A minibinder against the transcriptional regulator WhiB

The surface covered by this binder ran across several short helices and the loops between them, mixing aromatic and other nonpolar side chains with a few acidic ones. It belonged to WhiB, a transcriptional regulator from Actinopolyspora mortivallis.

The target sequence was: MDTMSTDWQHRASCRDQDPELFFPVSEVGPGAQQVQRAKAVCASCPVRSECLAYAQSHGLDFGIFGGMTPDERRKSARRARRSTASNGAQSSTARQ

The starting binder, 82 residues long, was: SEVERLYRFLDEYPFSEEQRELVDFIKRILRELPPEVREVVARIFRKYLKHAIENRELDPEKMKRRFGSIVEGVLPMNPPPQ

Predicted complex (target, then binder):
Amino acid sequence: MDTMSTDWQHRASCRDQDPELFFPVSEVGPGAQQVQRAKAVCASCPVRSECLAYAQSHGLDFGIFGGMTPDERRKSARRARRSTASNGAQSSTARQ
Amino acid sequence: SEVERLYRFLDEYPFSEEQRELVDFIKRILRELPPEVREVVARIFRKYLKHAIENRELDPEKMKRRFGSIVEGVLPMNPPPQ
Repeated sequence: MDTMSTDWQHRASCRDQDPELFFPVSEVGPGAQQVQRAKAVCASCPVRSECLAYAQSHGLDFGIFGGMTPDERRKSARRARRSTASNGAQSSTARQ
Repeated sequence: SEVERLYRFLDEYPFSEEQRELVDFIKRILRELPPEVREVVARIFRKYLKHAIENRELDPEKMKRRFGSIVEGVLPMNPPPQ
């Protein structure tokens, strides 16, 4: 069965790009243009959600995956856990 | 090559003794990487090192985590062609 494979990686739009595009050294100032370019590629990617799940499950804290910056992925992970009570206490995994 | 440029930078920049473990870590990663991704990873590493130096943020432990994330992120972008 093909459901758990790395097959999605062969369909990813980022394969047609220099991987460096997805690792801007800064997300602001000069790096903001690079971030926007990376997001545009991800926006057209047929496996964008699989890419994001990969980044989240591996705790990647750097790079643009699934059209999201590391900060956006951390915010998304906190919302998925959705508990204001645990927001600041044991939620250190959201930082990872 | 980007690998050669990175090694040259690692040898020429005056890293402190505290930062030496970062240099060893980088060299180890490059040796262990599949050949197909070494060039692009080396380019990203060198760019990040320069950025960190320019911003006085060269903390060995934080840099090692960033480098690990770069490797884990680049590998799925370059799956084996077969």

The binder's third helix lay along target residues Asp18 to Val25. Its fourth helix reached Phe23, Tyr54 and the loop from Leu60 to Phe65, and its proline-rich tail passed Gln9, His10 and Arg15. Every structure here was computed, and every verdict on binding came from a predicted score for the interface, with nothing measured.

The first trial made the binder substitution Lys47Tyr, which scored below the starting design. Lys47, in the third helix, had formed a salt bridge with the target's Glu20 and touched Val25. Tyrosine kept only a contact with Glu20. Those losses need not have been the cause, since the bulky ring may simply have fitted poorly.

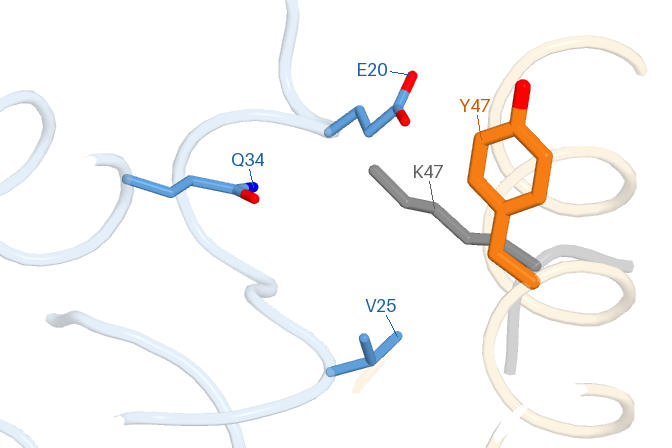
Lys47Tyr beside target Glu20, Val25 and Gln34, with the old side chain gray, the new one orange and the target's residues blue. These views use one predicted model apiece and draw its polar contacts as dashes; the description keeps to bonds found in a majority of the models.

With Arg43Met, one turn earlier in that helix, predicted affinity fell. Arginine had made salt bridges to both Asp18 and Glu20 of the target. Methionine still rested against Glu20 but had no charge to offer, and the binder's Lys47 also lost touch with Val25. This acidic pair probably favored a positive partner.

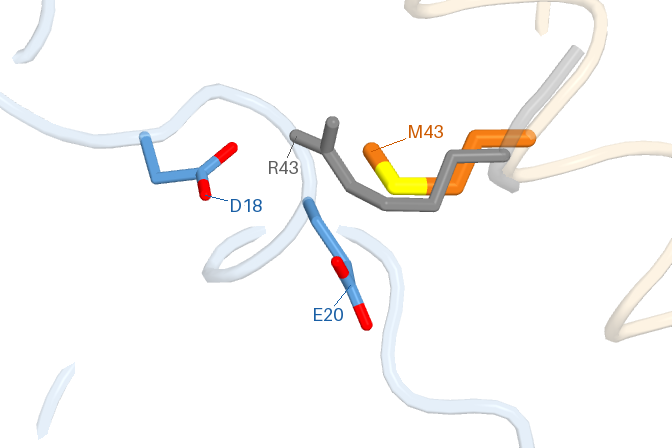
Arg43Met with target Asp18 and Glu20.

Lys47Ala left predicted affinity about the same. Alanine gave up the salt bridge and only grazed the target's Glu20 and Val25, while the binder's Pro79 lost contact with Gln9. The bridge from position 47 therefore seemed dispensable, which pointed to the ring itself as tyrosine's problem.

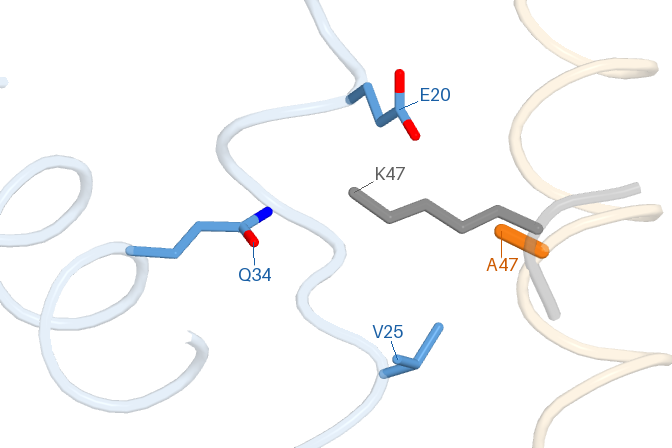
Lys47Ala with target Glu20, Val25 and Gln34.

In the tail, Pro79Val made no real difference to the modelled interaction. Proline had lain against the target's Gln9, His10 and Arg15, whereas valine made a backbone hydrogen bond to Arg15. One kind of contact may have compensated for the other.

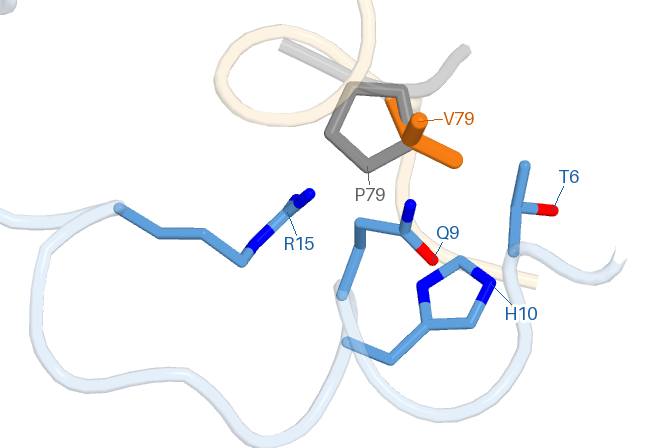
Pro79Val with target Thr6, Gln9, His10 and Arg15.

Arg66Ile, in the fourth helix, scored level with the starting design. Isoleucine kept the contact with the target's Phe62 but lost arginine's salt bridge and hydrogen bond to Asp61. The binder's Ser69 lost a hydrogen bond to Asp61 too, while its Tyr48 shifted toward Phe23 and Pro24 and its Lys62 met Phe62. These gains may have offset the losses.

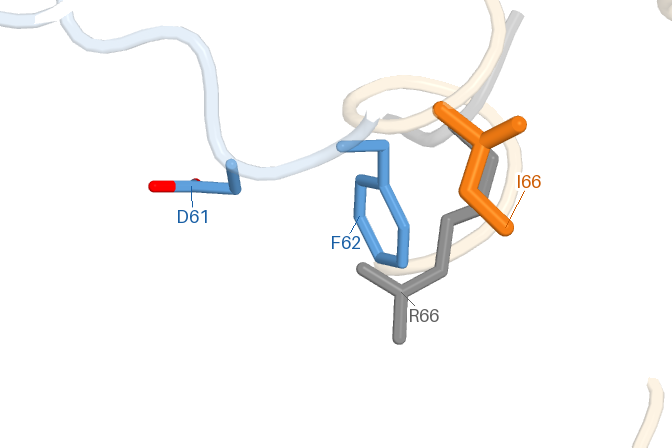
Arg66Ile with target Asp61 and Phe62.

With Pro76Met, the modelled interaction got much stronger. Proline, late in the fourth helix, had touched the target's Gln9 and Tyr54. Methionine kept both and reached Trp8 and Phe65 as well, suggesting that its long, flexible side chain filled an aromatic pocket that proline could not. Among other shifts, the binder's Glu72 gained a hydrogen bond to Tyr54, and Met77 a backbone hydrogen bond to Arg15. This became the best design so far, and Met76 was carried forward.

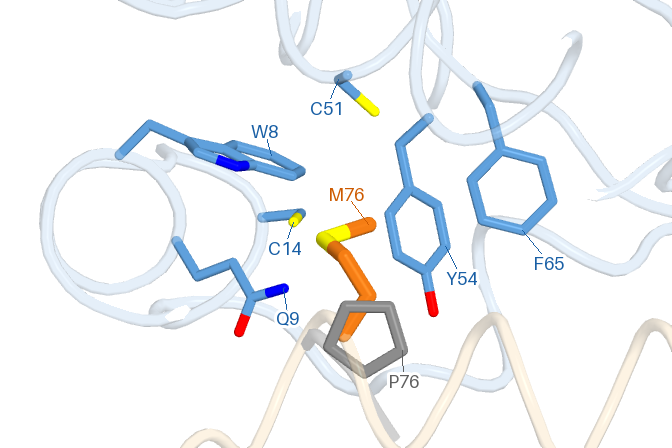
Pro76Met with target Trp8, Gln9, Cys14, Cys51, Tyr54 and Phe65.

On that background, Ser69Ala decreased predicted affinity. The serine, in the fourth helix, had hydrogen-bonded to both the backbone and the side chain of the target's Asp61. Alanine preserved the contacts with Leu60 and Phe62 but made neither bond, so the hydroxyl was probably what mattered.

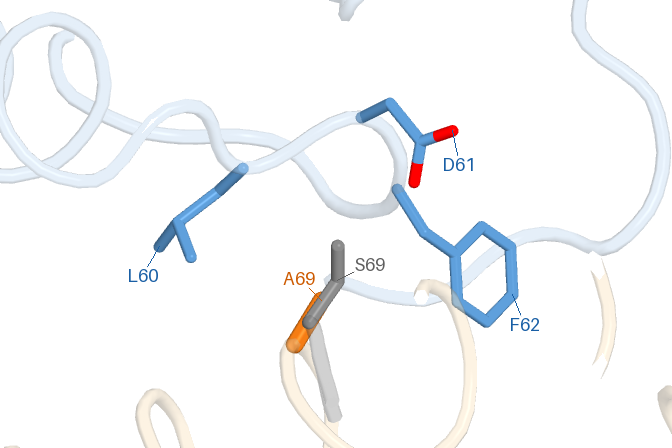
Ser69Ala with target Leu60, Asp61 and Phe62.

Tyr48Phe made the binder less likely to bind, by the model. Tyr48, in the third helix, had by now only been brushing the target's Val25, whereas phenylalanine settled against both Val25 and Phe62. The contacts did not explain this result.

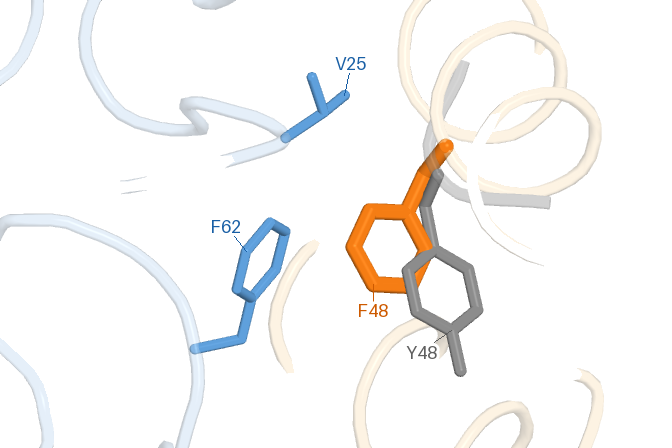
Tyr48Phe with target Val25 and Phe62.

Predicted affinity fell sharply with Ile70Gln. From the fourth helix, isoleucine had sat against two target rings, Phe23 and Phe62. Glutamine kept only Phe23, and other contacts rearranged, with the binder's Glu72 losing its backbone hydrogen bond to Tyr54. A polar amide was probably a poor match for so hydrophobic a site.

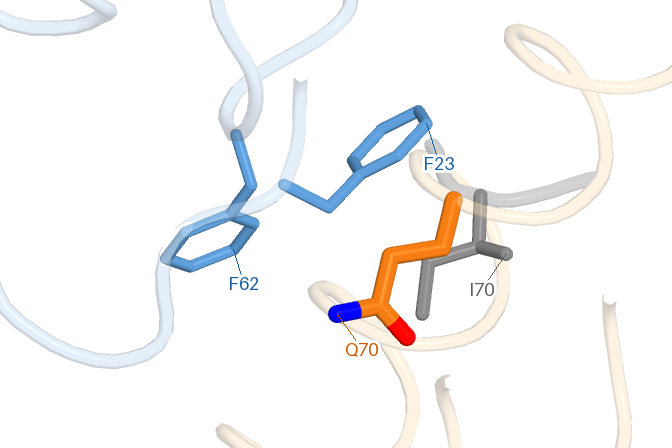
Ile70Gln with target Phe23 and Phe62.

At the tip of the tail, Gln82Met scored about the same as the best design so far. Both side chains leaned on the target's His10, so that contact apparently did not need glutamine's amide.

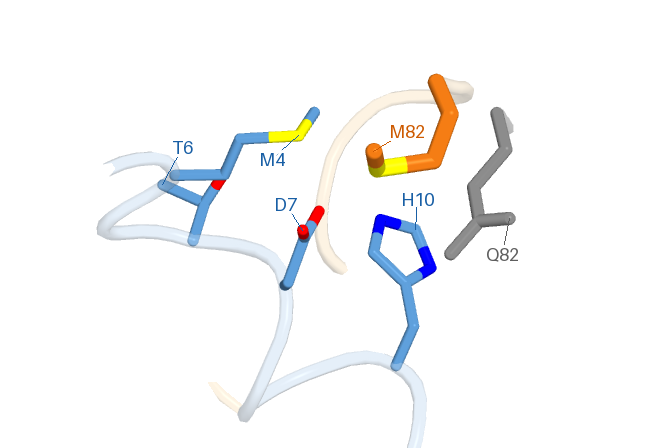
Gln82Met with target Met4, Thr6, Asp7 and His10.

Next door, Pro81Glu made the modelled interaction much weaker. Proline had hardly reached the target's His10, and glutamate made no stable contact at all. Its neighbors, however, both let go of His10: Pro80 lost a backbone hydrogen bond and Gln82 lost its packing. The rigid proline may have held the tail in position, although the new negative charge could also have contributed.

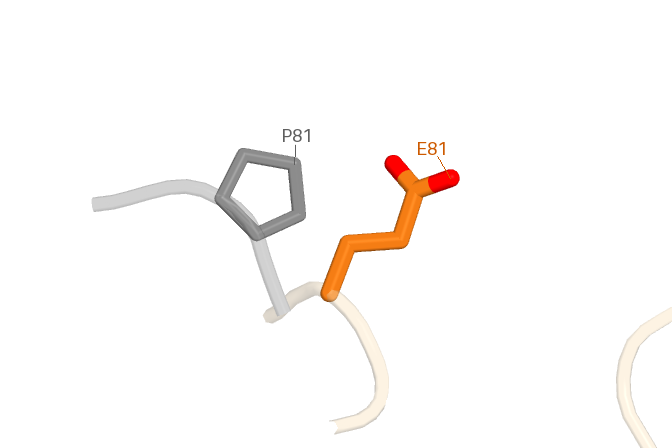
Pro81Glu, with the old binder laid onto the new pose and no target residue close enough to be drawn.

Gln82Leu brought no clear change in predicted affinity. Leucine rested on the target's His10 just as glutamine and methionine had, which suggested a tolerant position.

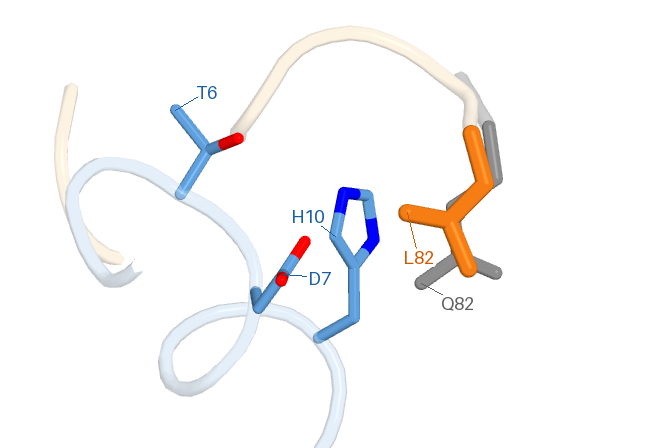
Gln82Leu with target Thr6, Asp7 and His10.

After Ile44Val, in the third helix, the binder was about as likely to bind, by the model. The shorter valine lost the target's Pro19 but kept Glu20 and Phe23, and the binder's Val74 gained a contact with Phe23. A slightly smaller hydrophobic side chain seemed sufficient.

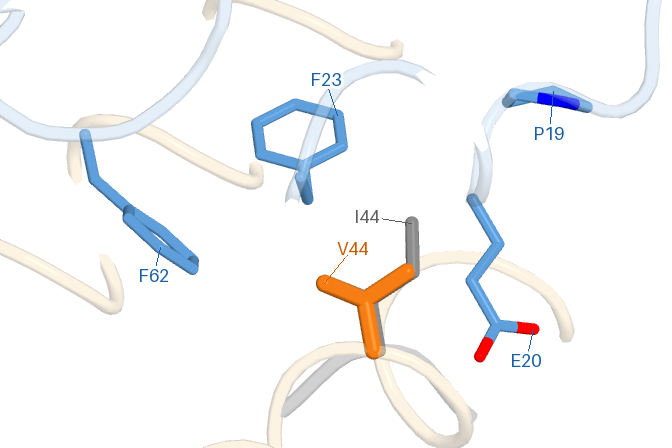
Ile44Val with target Pro19, Glu20, Phe23 and Phe62.

Glu72Asp scored far below the best design so far. Glu72, in the fourth helix, had hydrogen-bonded to the target's Tyr54 through both backbone and side chain, and had lain against Leu60. Aspartate, with the same charge but one carbon fewer, lost both bonds and scarcely reached Leu60. The binder's Arg65 also lost its salt bridge with Asp61. Reach appeared to matter at this position.

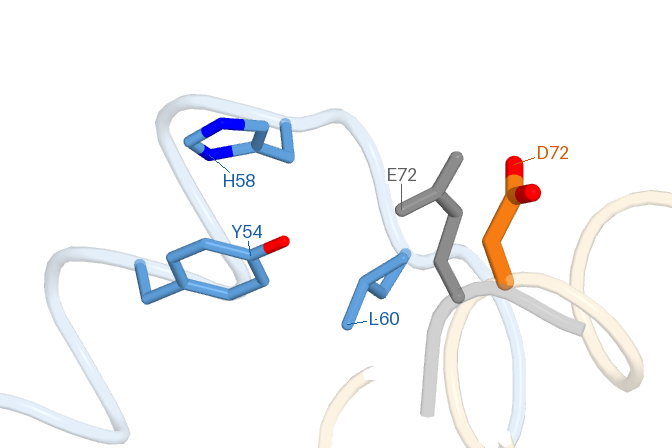
Glu72Asp with target Tyr54, His58 and Leu60.

With Glu72's neighbors unchanged and attention back on the tail, Pro80Ala decreased predicted affinity. Proline's backbone had hydrogen-bonded to the target's His10, whereas alanine made only a glancing contact. Alanine has the same backbone carbonyl, so the ring had probably served to orient it.

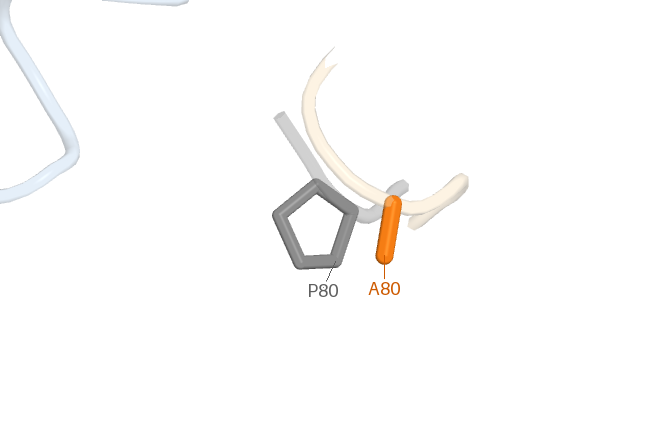
Pro80Ala, with no target residue close enough to be drawn.

Predicted affinity rose with Glu72Tyr. Tyrosine gave up glutamate's side-chain hydrogen bond to the target's Tyr54 but kept the backbone one, and its ring lay against Tyr54, His58 and Leu60. The binder's Met76 also reached Cys14, while Ser69 lost contact with Leu60. Taken with the aspartate result, this suggested that the site rewarded reach and broad packing more than negative charge. Tyr72 was kept.

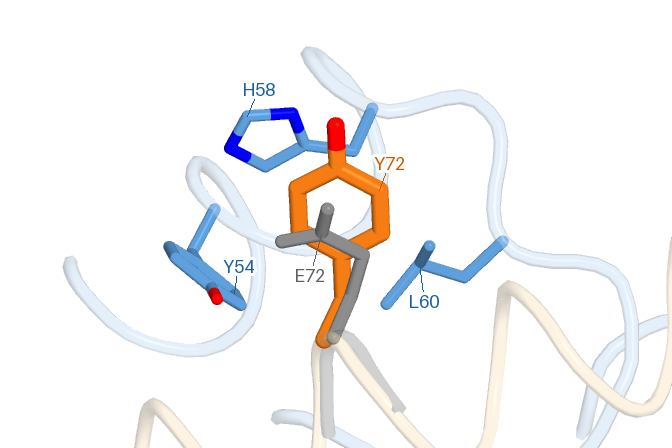
Glu72Tyr with target Tyr54, His58 and Leu60.

The best design overall carried Glu72Tyr/Pro76Met. It scored far above the starting design, and its interface was predicted with confidence.

Its sequence was: SEVERLYRFLDEYPFSEEQRELVDFIKRILRELPPEVREVVARIFRKYLKHAIENRELDPEKMKRRFGSIVYGVLMMNPPPQ

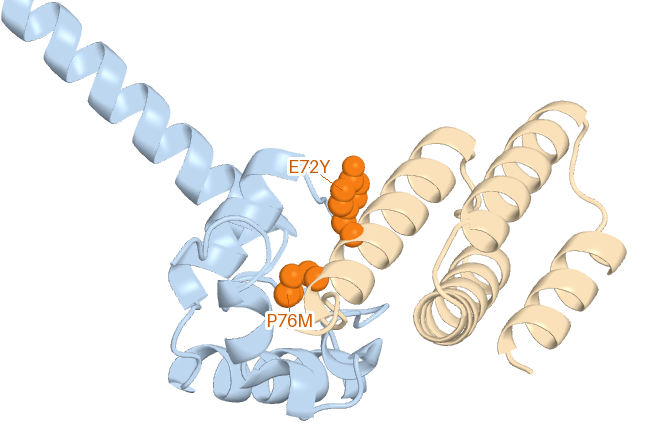
The whole final complex, with the target pale blue, the binder pale orange and the side chains that differ from the start as orange spheres.

Above all, the predictions favored nonpolar packing from the binder's fourth helix onto the target's aromatic residues. That meant a long hydrophobic side chain such as methionine at 76, against Trp8, Tyr54 and Phe65, an aromatic ring at 72, against Tyr54, His58 and Leu60, and isoleucine at 70, against Phe23 and Phe62. Around that core, they favored arginine at 43 for the target's Asp18 and Glu20, serine at 69 for Asp61, and prolines at 80 and 81, which seemed to hold the tail by His10.

Binder positions 44, 66, 79 and 82 tolerated the substitutions tried, and 47 accepted alanine. The changes to avoid, by the model, were a polar amide at 70, a short acid at 72, tyrosine at 47, removal of the charge at 43 or of the hydroxyl at 48 or 69, and replacement of the prolines at 80 and 81.